The target is a Cys-tRNA(Pro)/Cys-tRNA(Cys) deacylase from Chloroflexota: MVANNITRLLDAKKIPYTAYELPAEKLGAVETAQLLNIPLDQVYKTIVVKREGKGKPILAVVPGSTEVDLKLLAKAVDEKKLHLPTEHEAELLTGLQVGGISPLALINKGFQVVVDESAKGFREIHISGGRRGLNIRMSVEALVSLTNARFEPISHQQ

The starting design is a 66-residue minibinder: SEEERKKRPIMRLMRLILKKKRKQMKLQRMMKANGGPAKTPGLLRKFEKLRREIKVLKAQIAALQQ

Modelled complex:
Amino acid sequence: MVANNITRLLDAKKIPYTAYELPAEKLGAVETAQLLNIPLDQVYKTIVVKREGKGKPILAVVPGSTEVDLKLLAKAVDEKKLHLPTEHEAELLTGLQVGGISPLALINKGFQVVVDESAKGFREIHISGGRRGLNIRMSVEALVSLTNARFEPISHQQ
Amino acid sequence: SEEERKKRPIMRLMRLILKKKRKQMKLQRMMKANGGPAKTPGLLRKFEKLRREIKVLKAQIAALQQ
Repeated sequence: MVANNITRLLDAKKIPYTAYELPAEKLGAVETAQLLNIPLDQVYKTIVVKREGKGKPILAVVPGSTEVDLKLLAKAVDEKKLHLPTEHEAELLTGLQVGGISPLALINKGFQVVVDESAKGFREIHISGGRRGLNIRMSVEALVSLTNARFEPISHQQ
Repeated sequence: SEEERKKRPIMRLMRLILKKKRKQMKLQRMMKANGGPAKTPGLLRKFEKLRREIKVLKAQIAALQQ
């Protein structure tokens, strides 16, 4: 059984989830959906977004087939302007590998979590389990509760 | 356990699928750059062979998960 700090947290809080092992590589949402044989619309990615000034980054949870709309996200979090970091910067800011960034790994670290409104359409979604090769299916309600997230329309199609 | 014994072959099959899918994507980009599939029948044949191989590999994973 795969165990890390995220699966231990979910177990300790008695939150139901399913853990999926995948090749420990940087996988996109399409590859993940194909390997797991699940709908692409249910695979979510976590994007680190920097504030202009001081403050911890924002974690934007959006469908893997979409991109973060920085103007919509800025409005949702009352910022004038937001920036996407490089992958290296995102790794420095979170202490996690790109392809393994998860809001569940950053609970109580001061990051604000915003979940794209599309997630309301599902009971469960797939997110990273905090490292490459680990994917977690869990309820949207539990994810929002654990991360103290709110729903906002923050994604756009490419 | 029986579940852990199944993990190694399933992971090997997943790595093979991933490699073949990435080759498919490269072929698709090459066909687009060269006027589409009708003008690149050799590339299209390779793409379709990979599609069939991926289907077989996915069936093998499903059989192991029963």

The site runs from the target's strand residue E21, through a loop spanning L22 to L27, to a helix bearing E31, Q34 and L35. The binder's first helix lies across this mix of nonpolar and acidic side chains. Every structure and every effect on binding here is computed rather than measured. Each round is compared with the incumbent, the best design so far.

## Round 1: L18Y

Problem: Binder L18 rests against target P23, L27 and E31. What does L18Y do?

Solution: It brings a large predicted loss, with no reliable placement of the binder. Tyrosine may be too bulky for this space between loop and helix.

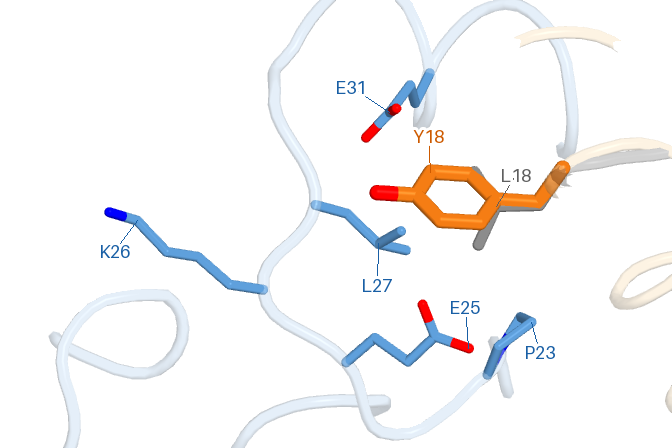
L18Y overlaid on the earlier pose, with the old side chain gray, the new one orange and target residues including P23, L27 and E31 blue. Throughout, dashed lines are the polar contacts of just the one model drawn; the description keeps to bonds found in a majority of the models.

## Round 2: L18E and R22Y

Problem: Near L18's contact with target P23, L27 and E31, binder R22 forms salt bridges with target E25 and E31 and hydrogen-bonds to K26's backbone. How do L18E and R22Y fare?

Solution: The calculation strongly disfavors them and finds no convincing complex. A new negative charge and a missing positive one probably both suit this acidic patch poorly.

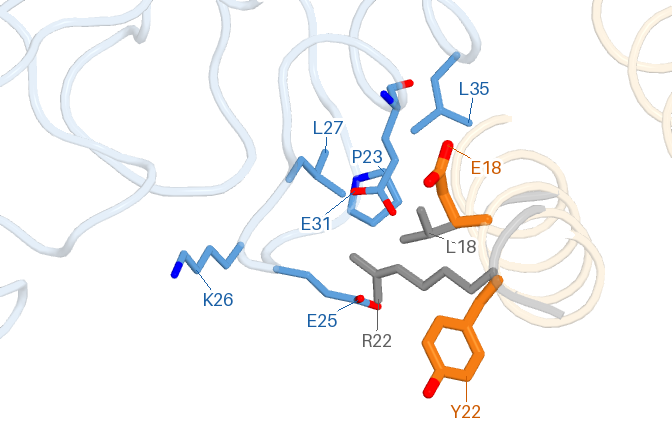
L18E and R22Y on the earlier pose, near target P23, E25 and E31.

## Round 3: M11R and R22Q

Problem: Binder M11 lies along target E21, L22 and P23, while R22 pairs with target E25 and E31. What follows from M11R with R22Q?

Solution: The pair is predicted to be very harmful, leaving the pose uncertain. Net charge is unchanged, so the placement of charged and nonpolar groups seems to matter.

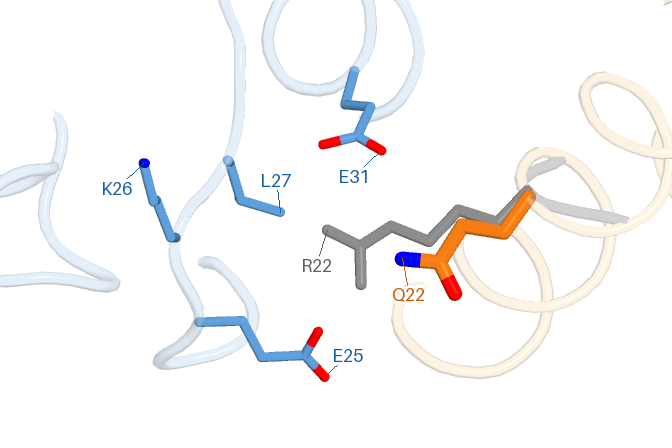
R22Q on the earlier pose, near target E25, K26 and E31.

## Round 4: I17L and K58S

Problem: Binder I17 touches target L35, and K58, on the second helix, grazes target Q34. What about I17L with K58S?

Solution: The swaps are predicted to be harmless, but are not kept. L17 meets target Q34 and L35, and S58 hydrogen-bonds to Q34. Binder K21 loses Q34, perhaps offsetting these additions.

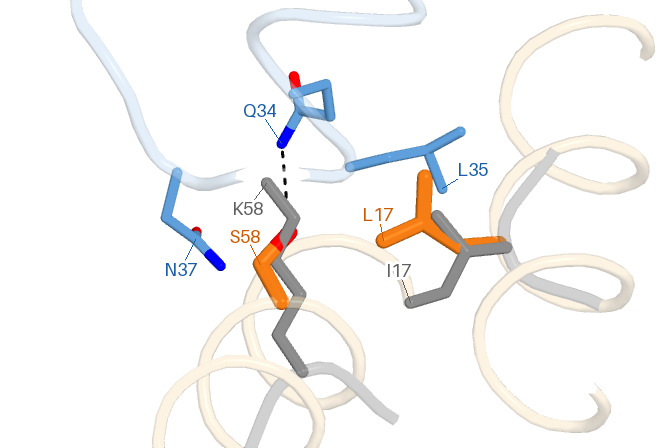
I17L and K58S beside target Q34, L35 and N37.

## Round 5: E4Q and L18K

Problem: Binder E4 hydrogen-bonds to the backbone of target M1, and L18 covers target P23, L27 and E31. How do E4Q and L18K compare?

Solution: They are predicted to destabilize the complex greatly, and no dependable pose emerges. Burying lysine's charge is a plausible cost, though E4Q may contribute.

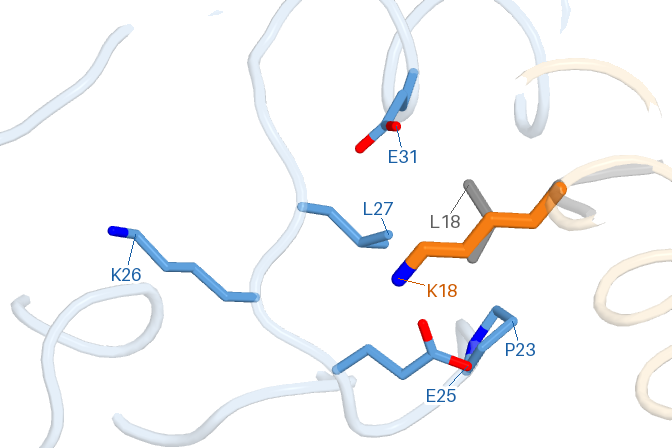
L18K on the earlier pose, near target P23, L27 and E31.

## Round 6: M11K and M14E

Problem: Binder M11 and M14 share target L22 and P23, and reach E21 and L35 respectively. What happens with M11K and M14E?

Solution: The predicted loss is large, and the binder cannot be placed with confidence. Charged groups probably make poor substitutes for methionine over this nonpolar surface.

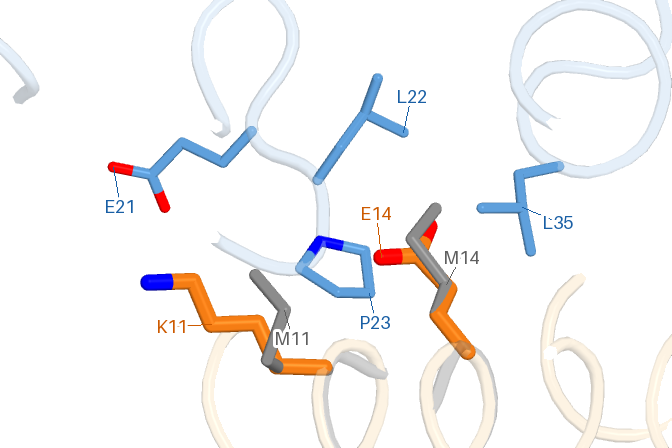
M11K and M14E on the earlier pose, near target E21, L22, P23 and L35.

## Round 7: I17W

Problem: Binder I17 contacts only target L35. What does the larger side chain of I17W do?

Solution: It is predicted to be helpful, and this variant becomes the incumbent. W17 spreads over target E31, Q34 and L35, and that broader coverage likely explains the gain. Elsewhere, binder Q65 gains a hydrogen bond to target L35's backbone, while binder K7 loses its salt bridge to target E21.

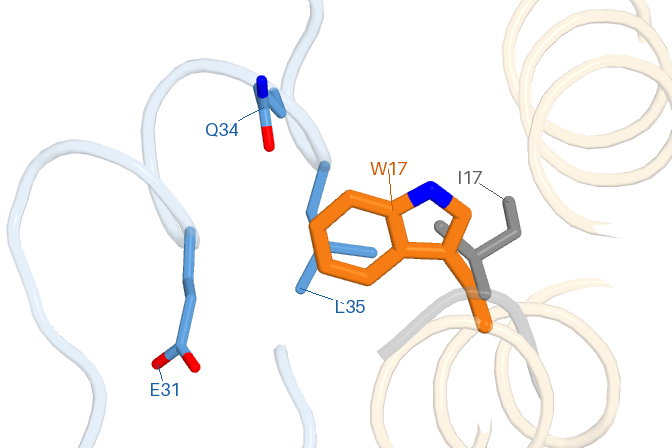
I17W beside target E31, Q34 and L35.

## Round 8: M14Y and Q65K

Problem: Binder M14 sits among target L22, P23 and L35, and Q65 bonds to L35's backbone. Where do M14Y and Q65K lead?

Solution: They are strongly disfavored by the calculation. The binder adopts a different pose, with Y14 against target P23, E25, L27 and L35, and K65 paired with E25. The ring may not fit where methionine does.

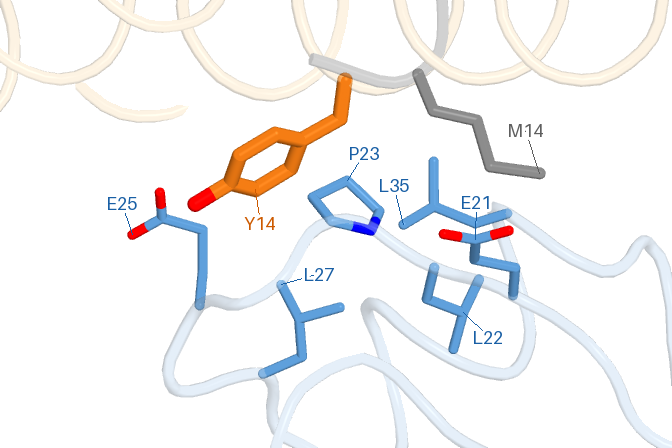
M14Y with target L22, P23, E25, L27 and L35.

## Round 9: R8K and R15Y

Problem: Binder R8 forms a salt bridge with target E21, and R15 leans on target P23. What comes of R8K with R15Y?

Solution: A large predicted loss follows. With no trustworthy pose, contacts cannot explain it or single out either swap.

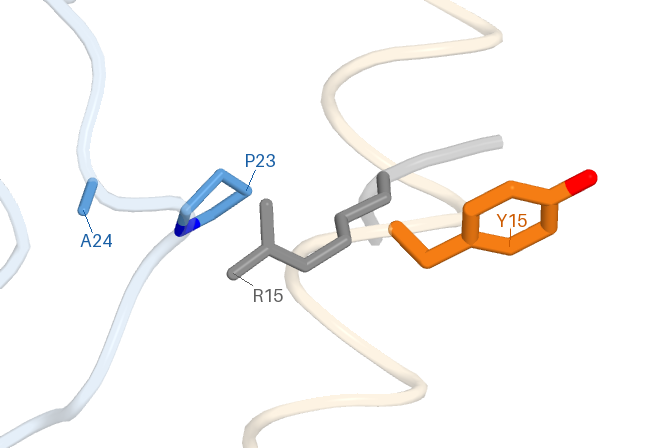
R15Y on the earlier pose, near target P23 and A24.

## Round 10: R8V and K58R

Problem: Binder R8 pairs with target E21, while K58 brushes target Q34. How do R8V and K58R fare?

Solution: Together they are predicted to be harmless, and the incumbent stays. V8 makes no lasting contact, while R58 rests on target Q34 and hydrogen-bonds to its backbone. The salt bridge may be dispensable, or R58 may compensate.

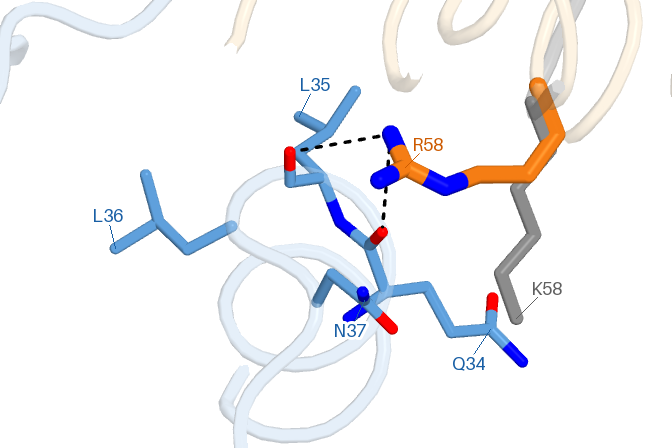
K58R beside target Q34, L35 and N37.

## Round 11: R15Y and K21V

Problem: Binder R15 lies on target P23, and K21 only skims target Q34. What does R15Y do alongside K21V?

Solution: The pair is predicted to stabilize the complex and is carried forward. Y15 keeps target P23 and hydrogen-bonds to A24's backbone. Binder K58 gains a hydrogen bond to target Q34, although R22 loses target E25. Aromatic rings often sit well on proline, but round 9 also includes R15Y, so the accompanying swap appears to matter.

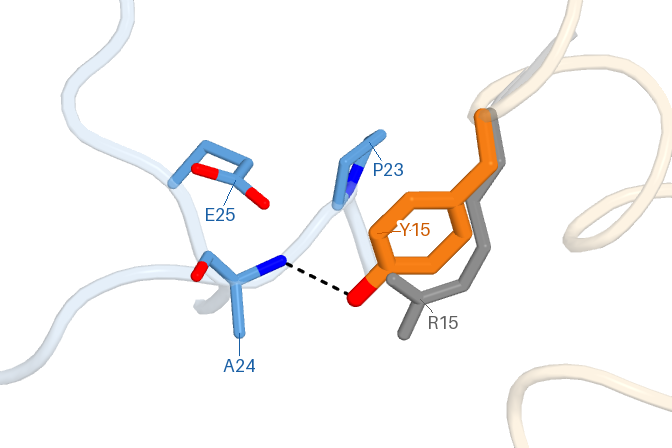
R15Y beside target P23, A24 and E25.

## Round 12: R8V and M14V

Problem: Binder R8 bridges to target E21, and M14 reaches target L22, P23 and L35. What about R8V with M14V?

Solution: They are predicted to be very harmful, and no credible pose remains. Since R8V is tolerated in round 10, suspicion falls on M14V, whose short, branched side chain probably cannot span the patch.

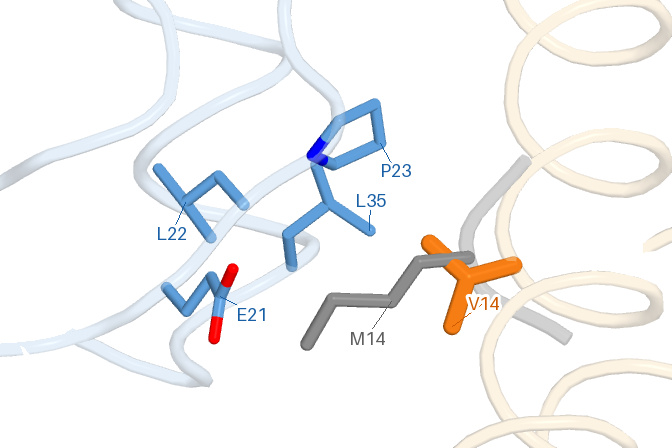
M14V on the earlier pose, near target L22, P23 and L35.

## Round 13: W17I and K58Q

Problem: Binder W17 covers target E31, Q34 and L35, and K58 touches and hydrogen-bonds to Q34. What follows from W17I with K58Q?

Solution: The result is a predicted gain and a new incumbent. I17 touches only target L35, but Q58 bonds to both backbone and side chain of target Q34 and meets N37. Binder L18 now reaches target L35, and V21 reaches target E31 and Q34. Removing the ring may let these neighbors settle closer, though neither swap is tested alone.

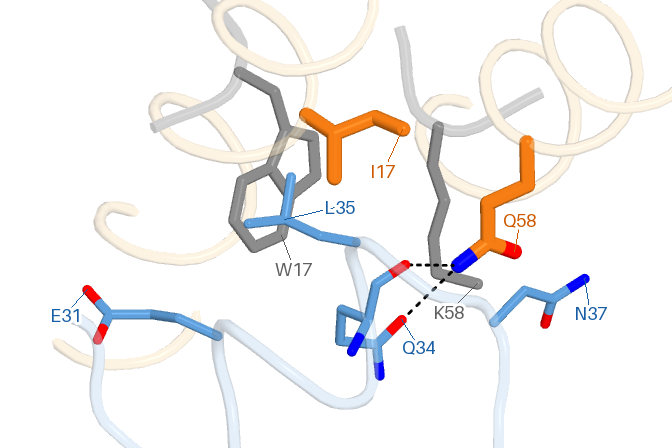
W17I and K58Q beside target E31, Q34, L35 and N37.

## Round 14: Y15R and Q58N

Problem: Binder Y15 rests on target P23, and Q58 engages target Q34 and N37. How do Y15R and Q58N compare?

Solution: The calculation disfavors them heavily. R15 keeps target P23 and adds a salt bridge to E25, but N58 has no stable partner. Binder M11 also loses target E21, and binder M25 loses target E31. Asparagine may be too short, and losing tyrosine may add to the cost.

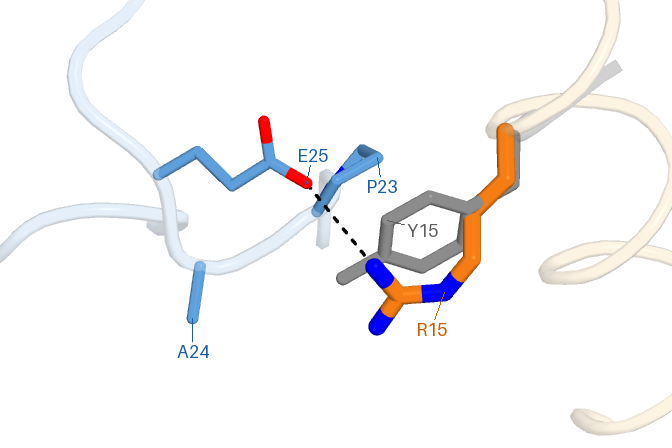
Y15R beside target P23, A24 and E25.

## Round 15: R22N and M25N

Problem: In the incumbent, binder R22 pairs with both target E25 and E31, and M25 lies against E31. What do R22N and M25N do?

Solution: They are predicted to be harmful. N25 hydrogen-bonds to target E31, which N22 hardly reaches. A neutral hydrogen bond probably cannot replace the salt bridges.

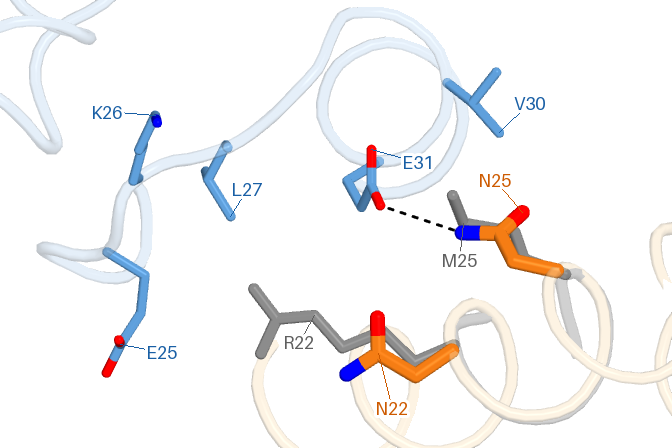
R22N and M25N beside target E25, V30 and E31.

## Round 16: K7H and M11W

Problem: Binder K7 lightly brushes target M1, V2 and E21, and M11 covers target E21, L22 and P23. What happens with K7H and M11W?

Solution: The pair is predicted to be harmless and is not adopted. H7 has no persistent contact, and W11 keeps methionine's partners, suggesting room for a larger nonpolar group.

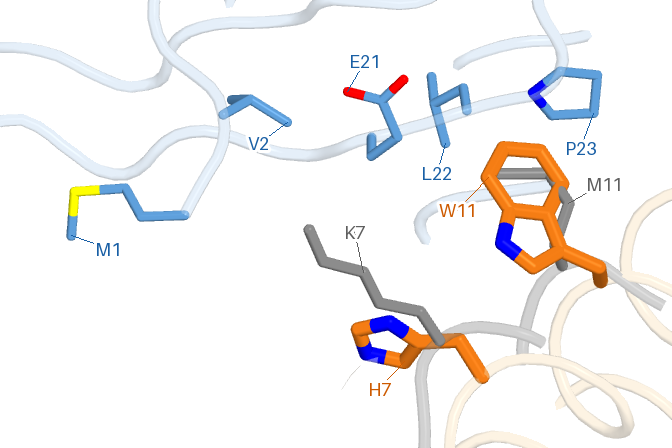
K7H and M11W with target M1, V2, E21, L22 and P23.

## Round 17: Y15K and Q58H

Problem: Binder Y15 contacts target P23, and Q58 contacts target Q34 and N37. How do Y15K and Q58H fare?

Solution: The calculation is about neutral, so the incumbent stands. K15 still lies on target P23, while H58 bonds to target Q34's backbone and touches L35 and N37. Both apparently preserve the useful contacts.

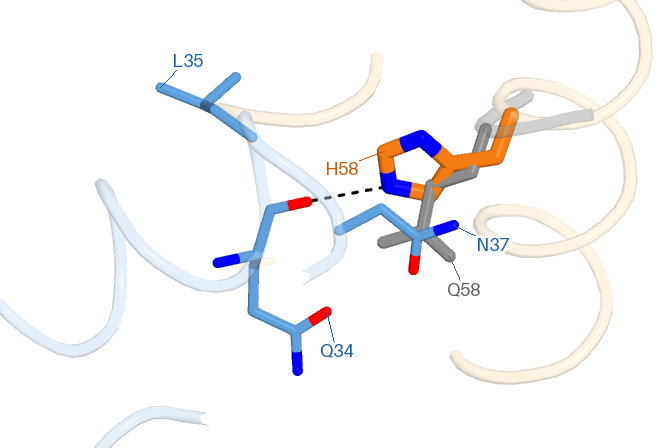
Q58H beside target Q34, L35 and N37.

## What the target wants

The best design overall comes from round 13: SEEERKKRPIMRLMYLILKKVRKQMKLQRMMKANGGPAKTPGLLRKFEKLRREIKVLQAQIAALQQ

It differs from the start by R15Y, K21V and K58Q, and the calculation favors it over the start by a wide margin.

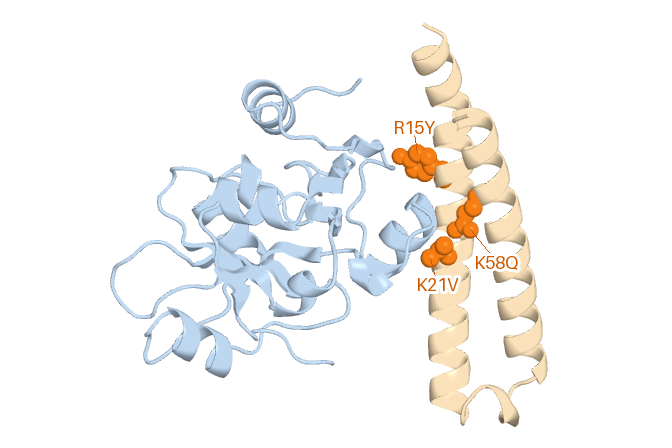
The final complex, with the target pale blue, the binder pale orange and side chains that differ from the start as orange spheres.

The predictions favor a nonpolar binder face over target L22, P23, L27 and L35, built around M14 and L18. Every variant replacing either fares far worse, although only L18Y is tested alone. Binder position 11 accepts methionine or tryptophan, and 17 accepts isoleucine, leucine or tryptophan, depending on its neighbors.

Around that face, the predictions favor binder R22 beside target E25 and E31, with V21 and M25 against the target helix. Tyrosine or lysine at binder position 15 can cover target P23, and position 58 suits a polar side chain that reaches target Q34's backbone, such as glutamine or histidine. The calculations argue against charges at binder positions 11, 14 and 18, tyrosine at 14 or 18, valine at 14, and giving up the arginine at 22.